# Nanobody variants against a solute-binding protein from Agarivorans

The target is the solute-binding protein family 3/N-terminal domain-containing protein from Agarivorans.

Target sequence: MATLKASCLSASLALSLPAQGVELVFNTYLDPPYVIQDQRELAGVNIEVYELLKKHSNLDISIRLLPLKRAYLMALESPNNCVFAIERSQARESSFTWISPMYISRYAIYQPQQSFTPLSSVADLQQLKIGSYLGSGIGEYLESLGVEVDLAKTNLNSAKKLQRQRTQAWASDILSSAYVHYHYSLGIQKQGFDFYSSLRAIACNKDSDAGALQKLQTSLNQLQKSGKISKILASYEQQYQVDLGL

Starting nanobody, numbered sequentially along the chain: EVQLVESGGGVVQPGRSLRLSCAASGFTFSFYTMHWVRQAPGKGLEWIGNINIVDIKRYNPSLKSLVTISRDDSTNTLYLQMNSLRAEDTAIYYCARPRPGYPPRSPDGFDSWGKGTLVTVSS

A model of the two together, with the target as the first chain:
């Protein structure tokens, strides 16, 4: 009786391959201390979160520096492009697939140190020209309330405009304000009028690869649960001696 | 009161390995990205790499295959493992703490340095 040759079954080869073929692009913008540029290197809160997400997800992710408004447009127009760590808001909700939350940003309105006009409500803002920057969610929010907003190129430029009396107040998140006070002497109040909070999130093009975005959301959830995102923020609270409300 | 004390340097033969340590005190070590930098005789400072507070490591591309940085937050200690040492690796090796908000590879990007430990690679 004939002998059977067992010639089927390829050996399973355990290949050490990178994450499957889809590249995500995180478009980000200068926003110290969240994003700081040193030559071709990036650093800051958002870069540490990016590096964690890239490592944990094992996705093929790159990050690039653009002006905020251009970064926003890349995510609106190009599949597999995201704008990284932007404010999530009702006005923006339907425009993106959101990977959320990264963390909470708390915002205040800051006046010159010698101001005698205290702010106690959002209604007080209607009579002021308030500085923000191009593409900011806080700038969009203030404009939606009918507030006069001056949009500078960057948040730091907006703070400098207040120093130069080109605006009457400055709208900023608290960590950016602490950075400005740590590194600059602009004559701006250290304690602002707290009035607004938003989630910071990753806003991805709606036609992006759903499997890649699901992996990204899973990684973000697990990094939140492990406390690693909170540890990054706590280190910046300590370095800048500021309470972010975390 | 911030102190960084490097150790583990000495004379070693080419091709050998060496592990340097940096003992940190006077600050919350676990909240800082920590860096290694070296200076060869007659040369400028050369950044080796860093390790952040969640153990993500970055290296100078020219040194990436030769070095490994690690940290132990329970003992406040930073480590540099160097392999396959060559004569051009002769240098004073420093650990450094970054200055908040400054570029990490700039000379002004560090607010605290150790005294350094000398490594001499010589046959």
């Amino acid at each position: 009786m004939a002998t059977l040759k067992a010639s089927c079954l390829s050996a399973s080869l355990a290949l050490s391959l990178p994450a499957q073929g889809v590249e995500l692009v995180f478009n980000t913008y200068l926003d110290p201390p969240y994003v700081i540029q040193d030559q071709r290197e990036l650093a800051g809160v958002n870069i540490e979160v990016y590096e964690l997400l890239k490592k944990h997800s094992n996705l093929d992710i790159s990050i690039r520096l653009l002006p905020l408004k251009r970064a926003y447009l890349m995510a609106l127009e190009s599949p597999n492009n995201c704008v990284f760590a932007i404010e999530r808001s009702q006005a923006r909700e339907s425009s993106f697939t959101w990977i959320s939350p990264m963390y909470i940003s708390r915002y205040a309105i800051y006046q010159p140190q010698q101001s005698f006009t205290p702010l106690s409500s959002v209604a007080d803002l209607q009579q002021l020209k308030i500085g923000s920057y191009l593409g900011s969610g806080i700038g969009e929010y203030l404009e939606s309330l009918g507030v006069e907003v001056d949009l500078a190129k960057t948040n730091l430029n907006s703070a400098k405009k207040l120093q130069r009396q080109r605006t009457q107040a400055w709208a900023s998140d608290i960590l950016s304000s602490a950075y400005v006070h740590y590194h600059y002497s602009l004559g701006i109040q250290k304690q602002g009028f707290d009035f607004y909070s938003s989630l910071r999130a990753i806003a991805c093009n709606k036609d992006s690869d759903a499997g890649a975005l699901q992996k990204l959301q899973t990684s973000l959830n697990q990094l939140q649960k492990s406390g690693k995102i909170s540890k990054i923020l706590a280190s910046y609270e300590q370095q800048y001696q500021v309470d972010l409300g975390l | 009161e911030v102190q960084l004390v490097e150790s583990g340097g000495g004379v070693v033969q080419p091709g050998r390995s060496l592990r340097l340590s940096c003992a940190a005190s006077g600050f919350t070590f676990s909240f800082y990205t920590m860096h290694w930098v070296r200076q060869a005789p007659g040369k400028g400072l050369e950044w080796i790499g860093n390790i952040n507070i969640v153990d993500i490591k970055r290296y100078n591309p020219s040194l990436k295959s030769l070095v490994t940085i690690s940290r132990d937050d329970s003992t406040n200690t930073l480590y540099l493992q160097m392999n396959s040492l060559r004569a051009e690796d002769t240098a004073i090796y420093y650990c450094a703490r970054p200055r908040p908000g400054y570029p990490p590879r700039s000379p002004d990007g560090f607010d605290s340095w150790g005294k350094g430990t000398l490594v001499t690679v010589s046959s």

Structures and outcomes alike come from comparing computer-predicted complexes; none is measured.

## The loops facing the target's helices

The first variant is S30W/G101M. In the binder, Ser30 of CDR1 grazes target Lys231, and Gly101 of CDR3 makes a backbone hydrogen bond to target Tyr240. When both mutations are introduced, the predicted complex is weaker. No reliable pose emerges, and the pair cannot show which mutation is responsible. The starting design remains the parent, the best so far and the basis for the next variant.

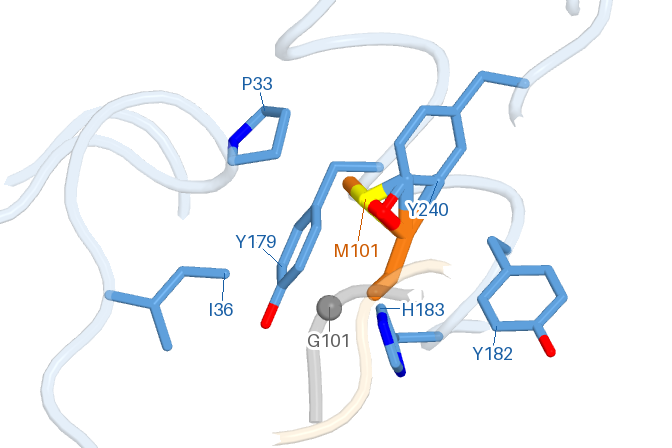
G101M, with the old residue in gray, the new in orange, and target residues including Tyr182, His183 and Tyr240 in blue. Dashes in these pictures mark polar contacts in a single prediction; the text goes by what most predictions agree on, which may be fewer bonds.

I56V shortens a CDR2 side chain that rests against target Glu51, Leu52 and Lys55. The mutation likely disfavors complex formation and is dropped. The pose is uncertain, but isoleucine's extra carbon may be needed to reach this helix.

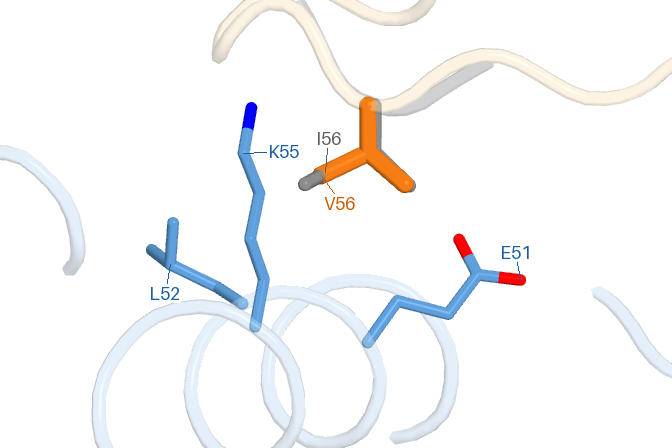
I56V beside target Glu51, Leu52 and Lys55.

S30W alone replaces the serine that brushes target Lys231. Following this mutation, predicted binding is greatly impaired, with no dependable pose. Tryptophan may be too bulky here, and could account for the earlier pair's loss.

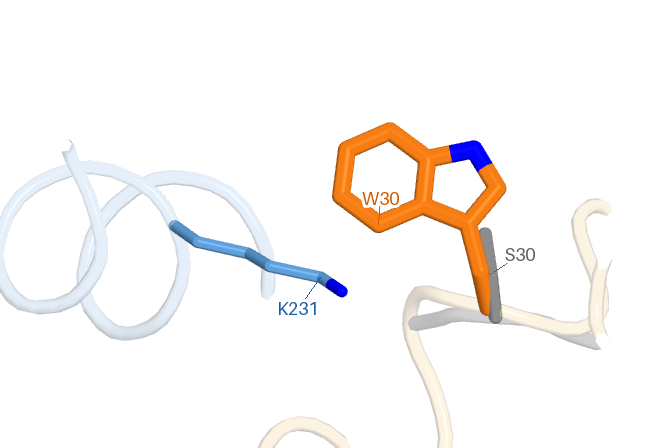
S30W beside target Lys231.

## CDR3 and the target's strands

P104F replaces a CDR3 proline in marginal contact with target Asp38. When it is introduced, the modelled complex is much tighter, and this variant becomes the parent. Phe104 lies across target Ile36, Gln37, Asp38, Glu41, Leu42 and Ala43, while binder Tyr102 gains a hydrogen bond to Asp38. The broad ring probably buries strand surface that proline leaves uncovered.

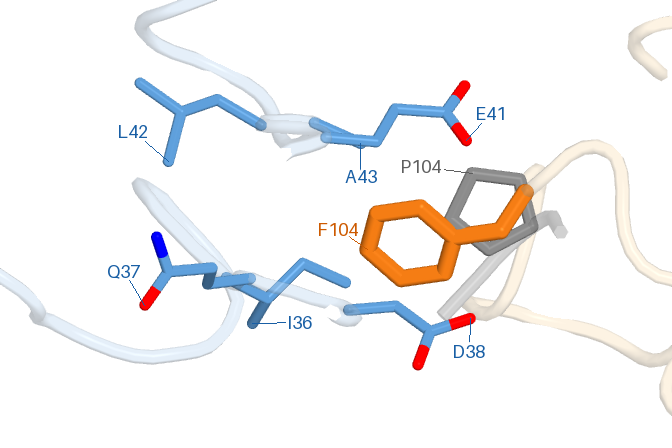
P104F among target Ile36, Gln37, Asp38, Glu41, Leu42 and Ala43.

F104K exchanges that ring, spread over the strands, for a flexible, positive side chain. It likely disfavors complex formation, so Phe104 stays. Lys104 contacts only target Asp38, and binder Tyr102 loses its hydrogen bond. Despite the acidic residues nearby, covering this patch seems to matter more than complementing its charge.

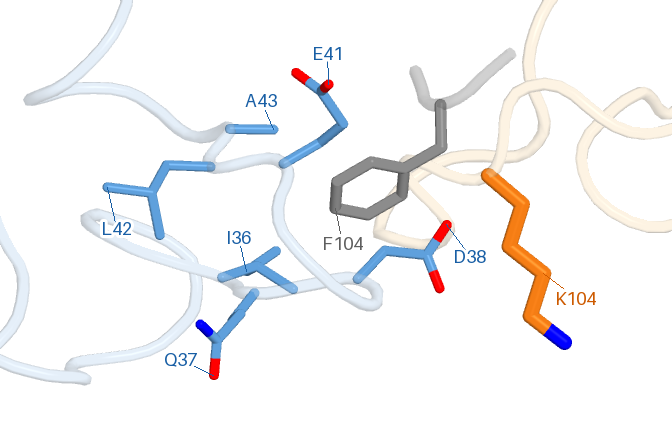
F104K near target Ile36, Asp38, Glu41 and Ala43.

## CDR1 and CDR2 along the helices

N52E alters a CDR2 asparagine that skims target Glu48 and Glu51. Following the mutation, the complex shows severely impaired binding in the prediction. The binder cannot be placed with confidence, but repulsion between the new carboxylate and those two glutamates is a plausible cause.

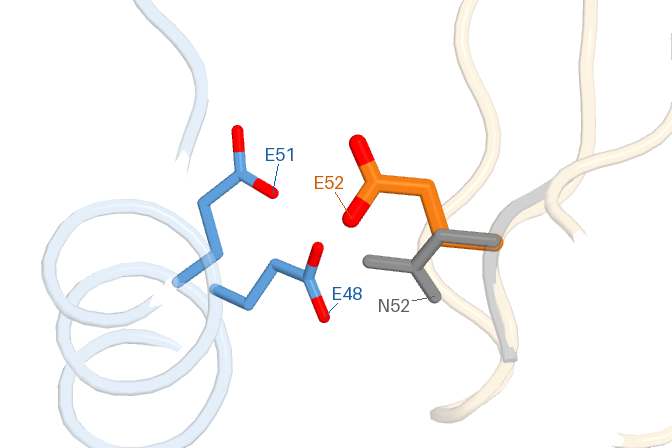
N52E laid onto the parent's pose, beside target Glu48 and Glu51.

F31D replaces a CDR1 phenylalanine that sits on target Ala234, Ser235 and Gln238 and has a backbone hydrogen bond to Gln239. When aspartate is introduced, the computed complex is far weaker and its arrangement uncertain. A short, charged side chain probably cannot cover the helix as the ring does, and is costly to strip of water.

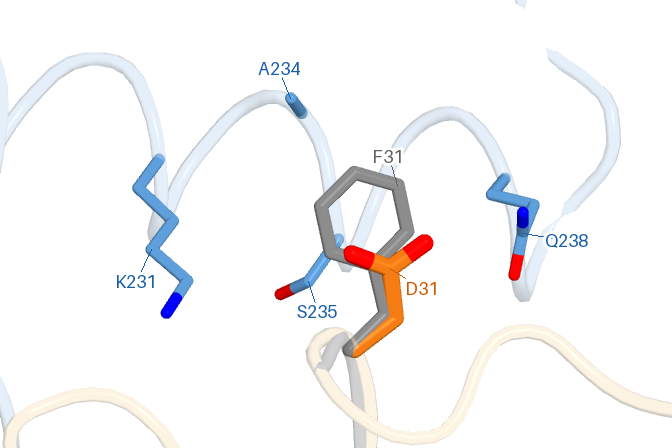
F31D laid onto the parent's pose, beside target Lys231, Ala234, Ser235 and Gln238.

D55W changes a CDR2 aspartate that only just reaches target Lys55. It likely disfavors complex formation strongly. Without a trustworthy pose, lost charge attraction and added bulk are both possible reasons. A residue with little direct contact is not necessarily free to change.

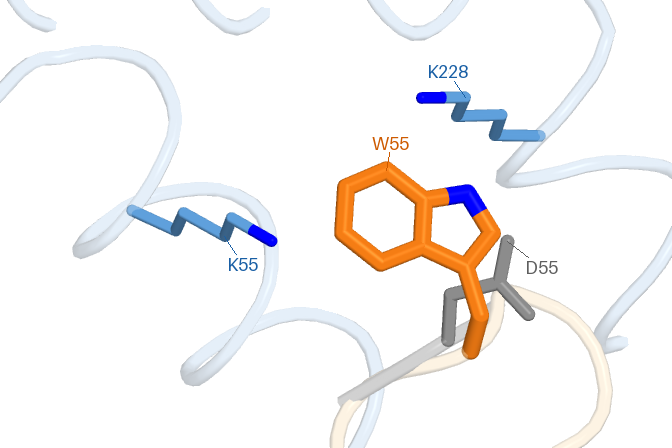
D55W near target Lys55 and Lys228.

V54Y enlarges a CDR2 residue nestled against target Leu52 and Ile232. Following this mutation, predicted binding is greatly impaired. Tyr54 keeps those contacts, adds target Lys228 and Lys231, and hydrogen-bonds to the Lys228 backbone. However, Lys231 loses its backbone hydrogen bond with binder Ile53 and its salt bridge with Asp73 of the binder's framework. The ring may disturb interactions worth more than those it adds.

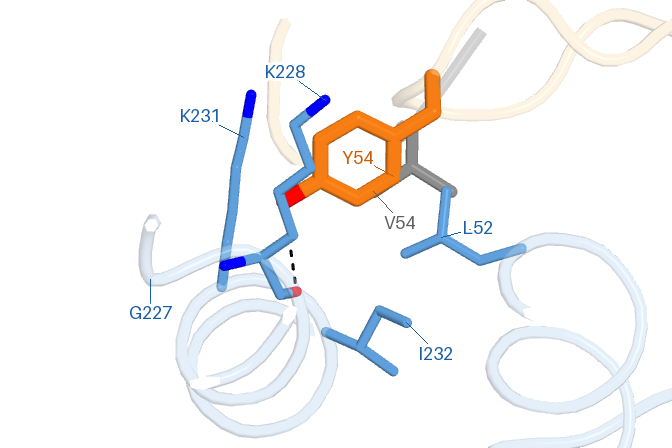
V54Y among target Leu52, Lys228, Lys231 and Ile232.

I53V, made on a parent still carrying only P104F, trims a residue that touches target Lys231 and Ile232. When it is introduced, the predicted complex is tighter, and the variant becomes the parent. Val53 keeps the backbone hydrogen bond to Lys231 and rests on target Ile232 and Ser235. Binder Asn52 gains a hydrogen bond to target Glu48, and binder Val54 reaches target Lys228, suggesting that the smaller side chain lets CDR2 settle more snugly.

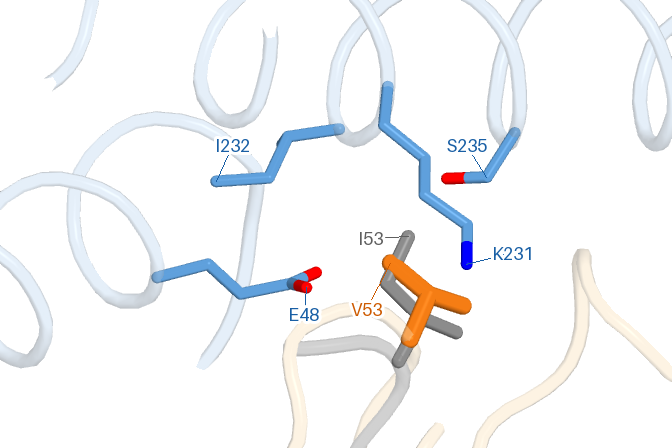
I53V near target Glu48, Lys231, Ile232 and Ser235.

## Across the helices and strands

V53G/G101A removes the side chain lying on target Ile232 and Ser235, and adds a methyl to a glycine whose backbone now bonds to target Gln239. The pair likely disfavors complex formation by a wide margin and is set aside. Gly53 retains only its backbone bond, Ala101 adds contacts with target Tyr236 and Tyr240, and binder Tyr102 loses its bond to target Asp38. Lost packing at 53 or strain at 101 could be responsible; neither mutation is tested alone.

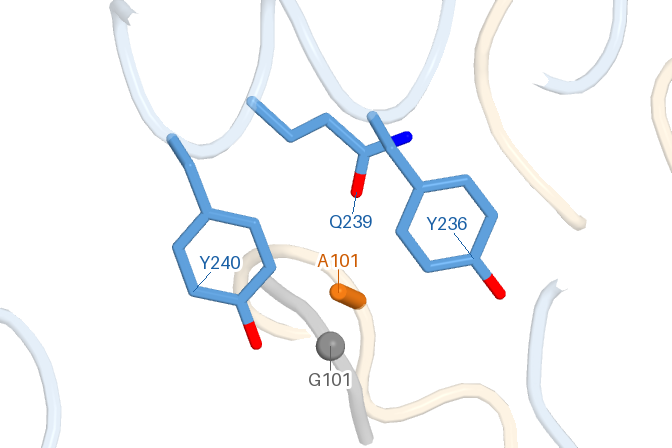
G101A beside target Tyr236, Gln239 and Tyr240.

Y102I/S106N changes two CDR3 residues near target Asp38: Tyr102 hydrogen-bonds to it, and Ser106 lightly contacts it. Following these mutations, the complex shows improved predicted binding, and both pass into the parent. Ile102 lies against target Ile36 and His183, while Asn106 remains peripheral. Binder Arg99 and the Pro100 backbone gain hydrogen bonds to His183. Nonpolar packing by isoleucine is a reasonable explanation, although its contribution cannot be separated from that of Asn106.

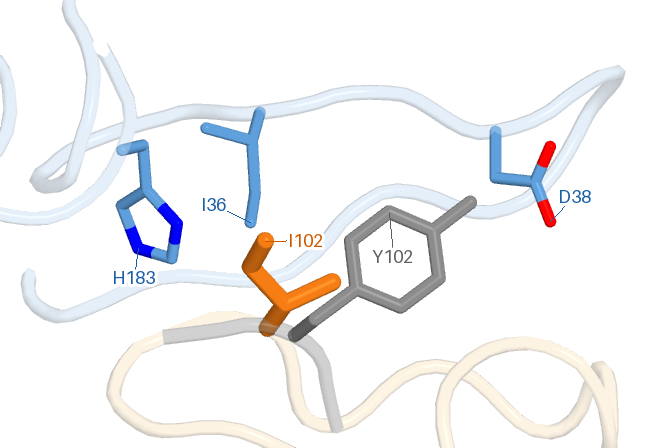
Y102I near target Ile36, Asp38 and His183.

T28D replaces a CDR1 threonine that hydrogen-bonds to target Gln238. When it is introduced, predicted binding is about the same, and the parent keeps Thr28. Asp28 merely brushes Gln238, and target Lys231 trades its backbone partner from binder Val53 to Ser30. The threonine's bond appears to contribute little, perhaps because water readily replaces it.

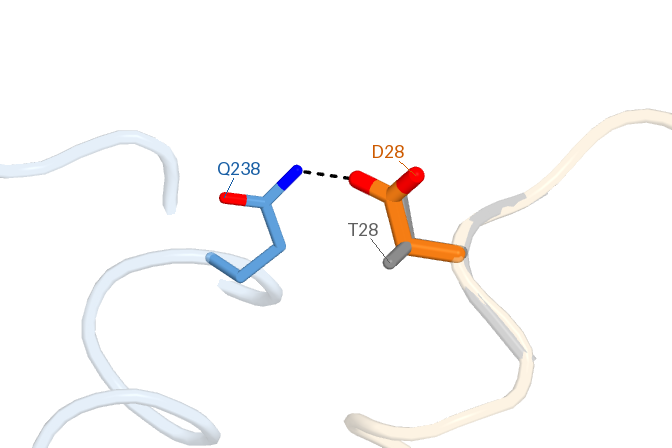
T28D beside target Gln238.

F104R replaces the ring covering target Ile36, Gln37, Asp38, Glu41 and Ala43. It is predicted to disfavor complex formation strongly. Arg104 forms a salt bridge with Asp38 but gives up the broad packing, and hydrogen bonds from binder Arg99 to target His183 and from the binder's Arg105 backbone to target Glu41 disappear. As with lysine, positive charge seems a poor substitute for the ring.

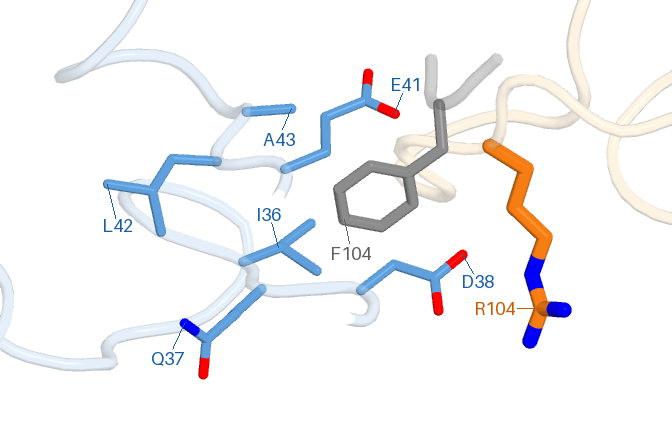
F104R near target Ile36, Asp38, Glu41 and Ala43.

P103Y changes a CDR3 proline resting on target Ala43. Following this mutation, modelled binding is impaired, so Pro103 stays. Tyr103 reaches target Ile36 and Tyr236 as well as Ala43, but binder Arg99 loses its bond to target His183. Proline's rigidity may hold the loop in a shape that matters more than the extra contacts.

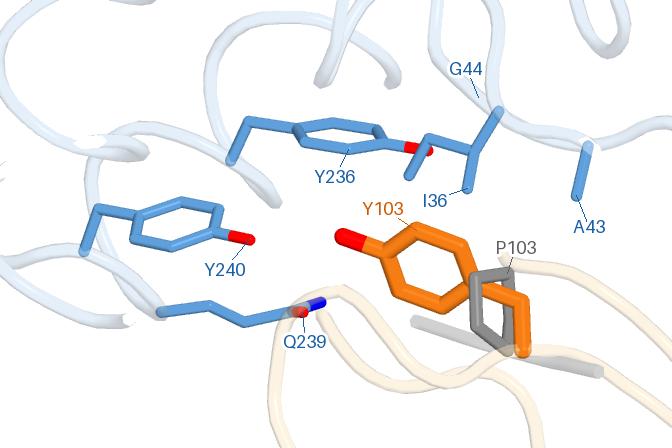
P103Y near target Ile36, Ala43 and Tyr236.

## The whole interface

The best design in the series carries I53V/Y102I/P104F/S106N. Its interface is confidently modelled, and it is predicted to bind far better than the starting nanobody.

Final sequence: EVQLVESGGGVVQPGRSLRLSCAASGFTFSFYTMHWVRQAPGKGLEWIGNINVVDIKRYNPSLKSLVTISRDDSTNTLYLQMNSLRAEDTAIYYCARPRPGIPFRNPDGFDSWGKGTLVTVSS

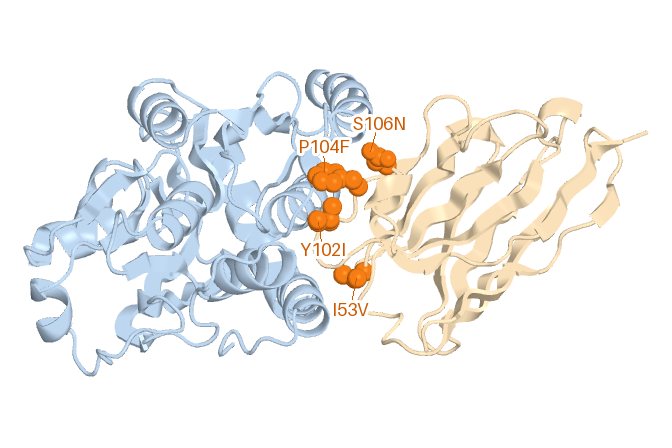
The final complex, with the target in pale blue, the binder in pale orange and side chains that differ from the start as orange spheres.

The predictions favor a binder with two aromatic anchors: Phe104 on the target's strands and Phe31 on the helix around target Ser235. In CDR2 they favor closely sized aliphatic side chains, with valine at 53 and 54 and isoleucine at 56, alongside neutral Asn52 and small, acidic Asp55. In CDR3 they favor proline at 103 and the Ile102/Asn106 pair.

The modelled salt bridges join binder Arg58 to target Glu41 and Glu51, binder Arg105 to target Glu41, and binder Asp73 to target Lys231, though no variant mutates these residues.

The predictions argue against large aromatics at binder positions 30, 54, 55 and 103, negative charge at 31 or 52, positive charge at 104, and Gly53 combined with Ala101. Added contacts seem to help little when they come at the cost of the interactions around target Lys231 or the shape of CDR3.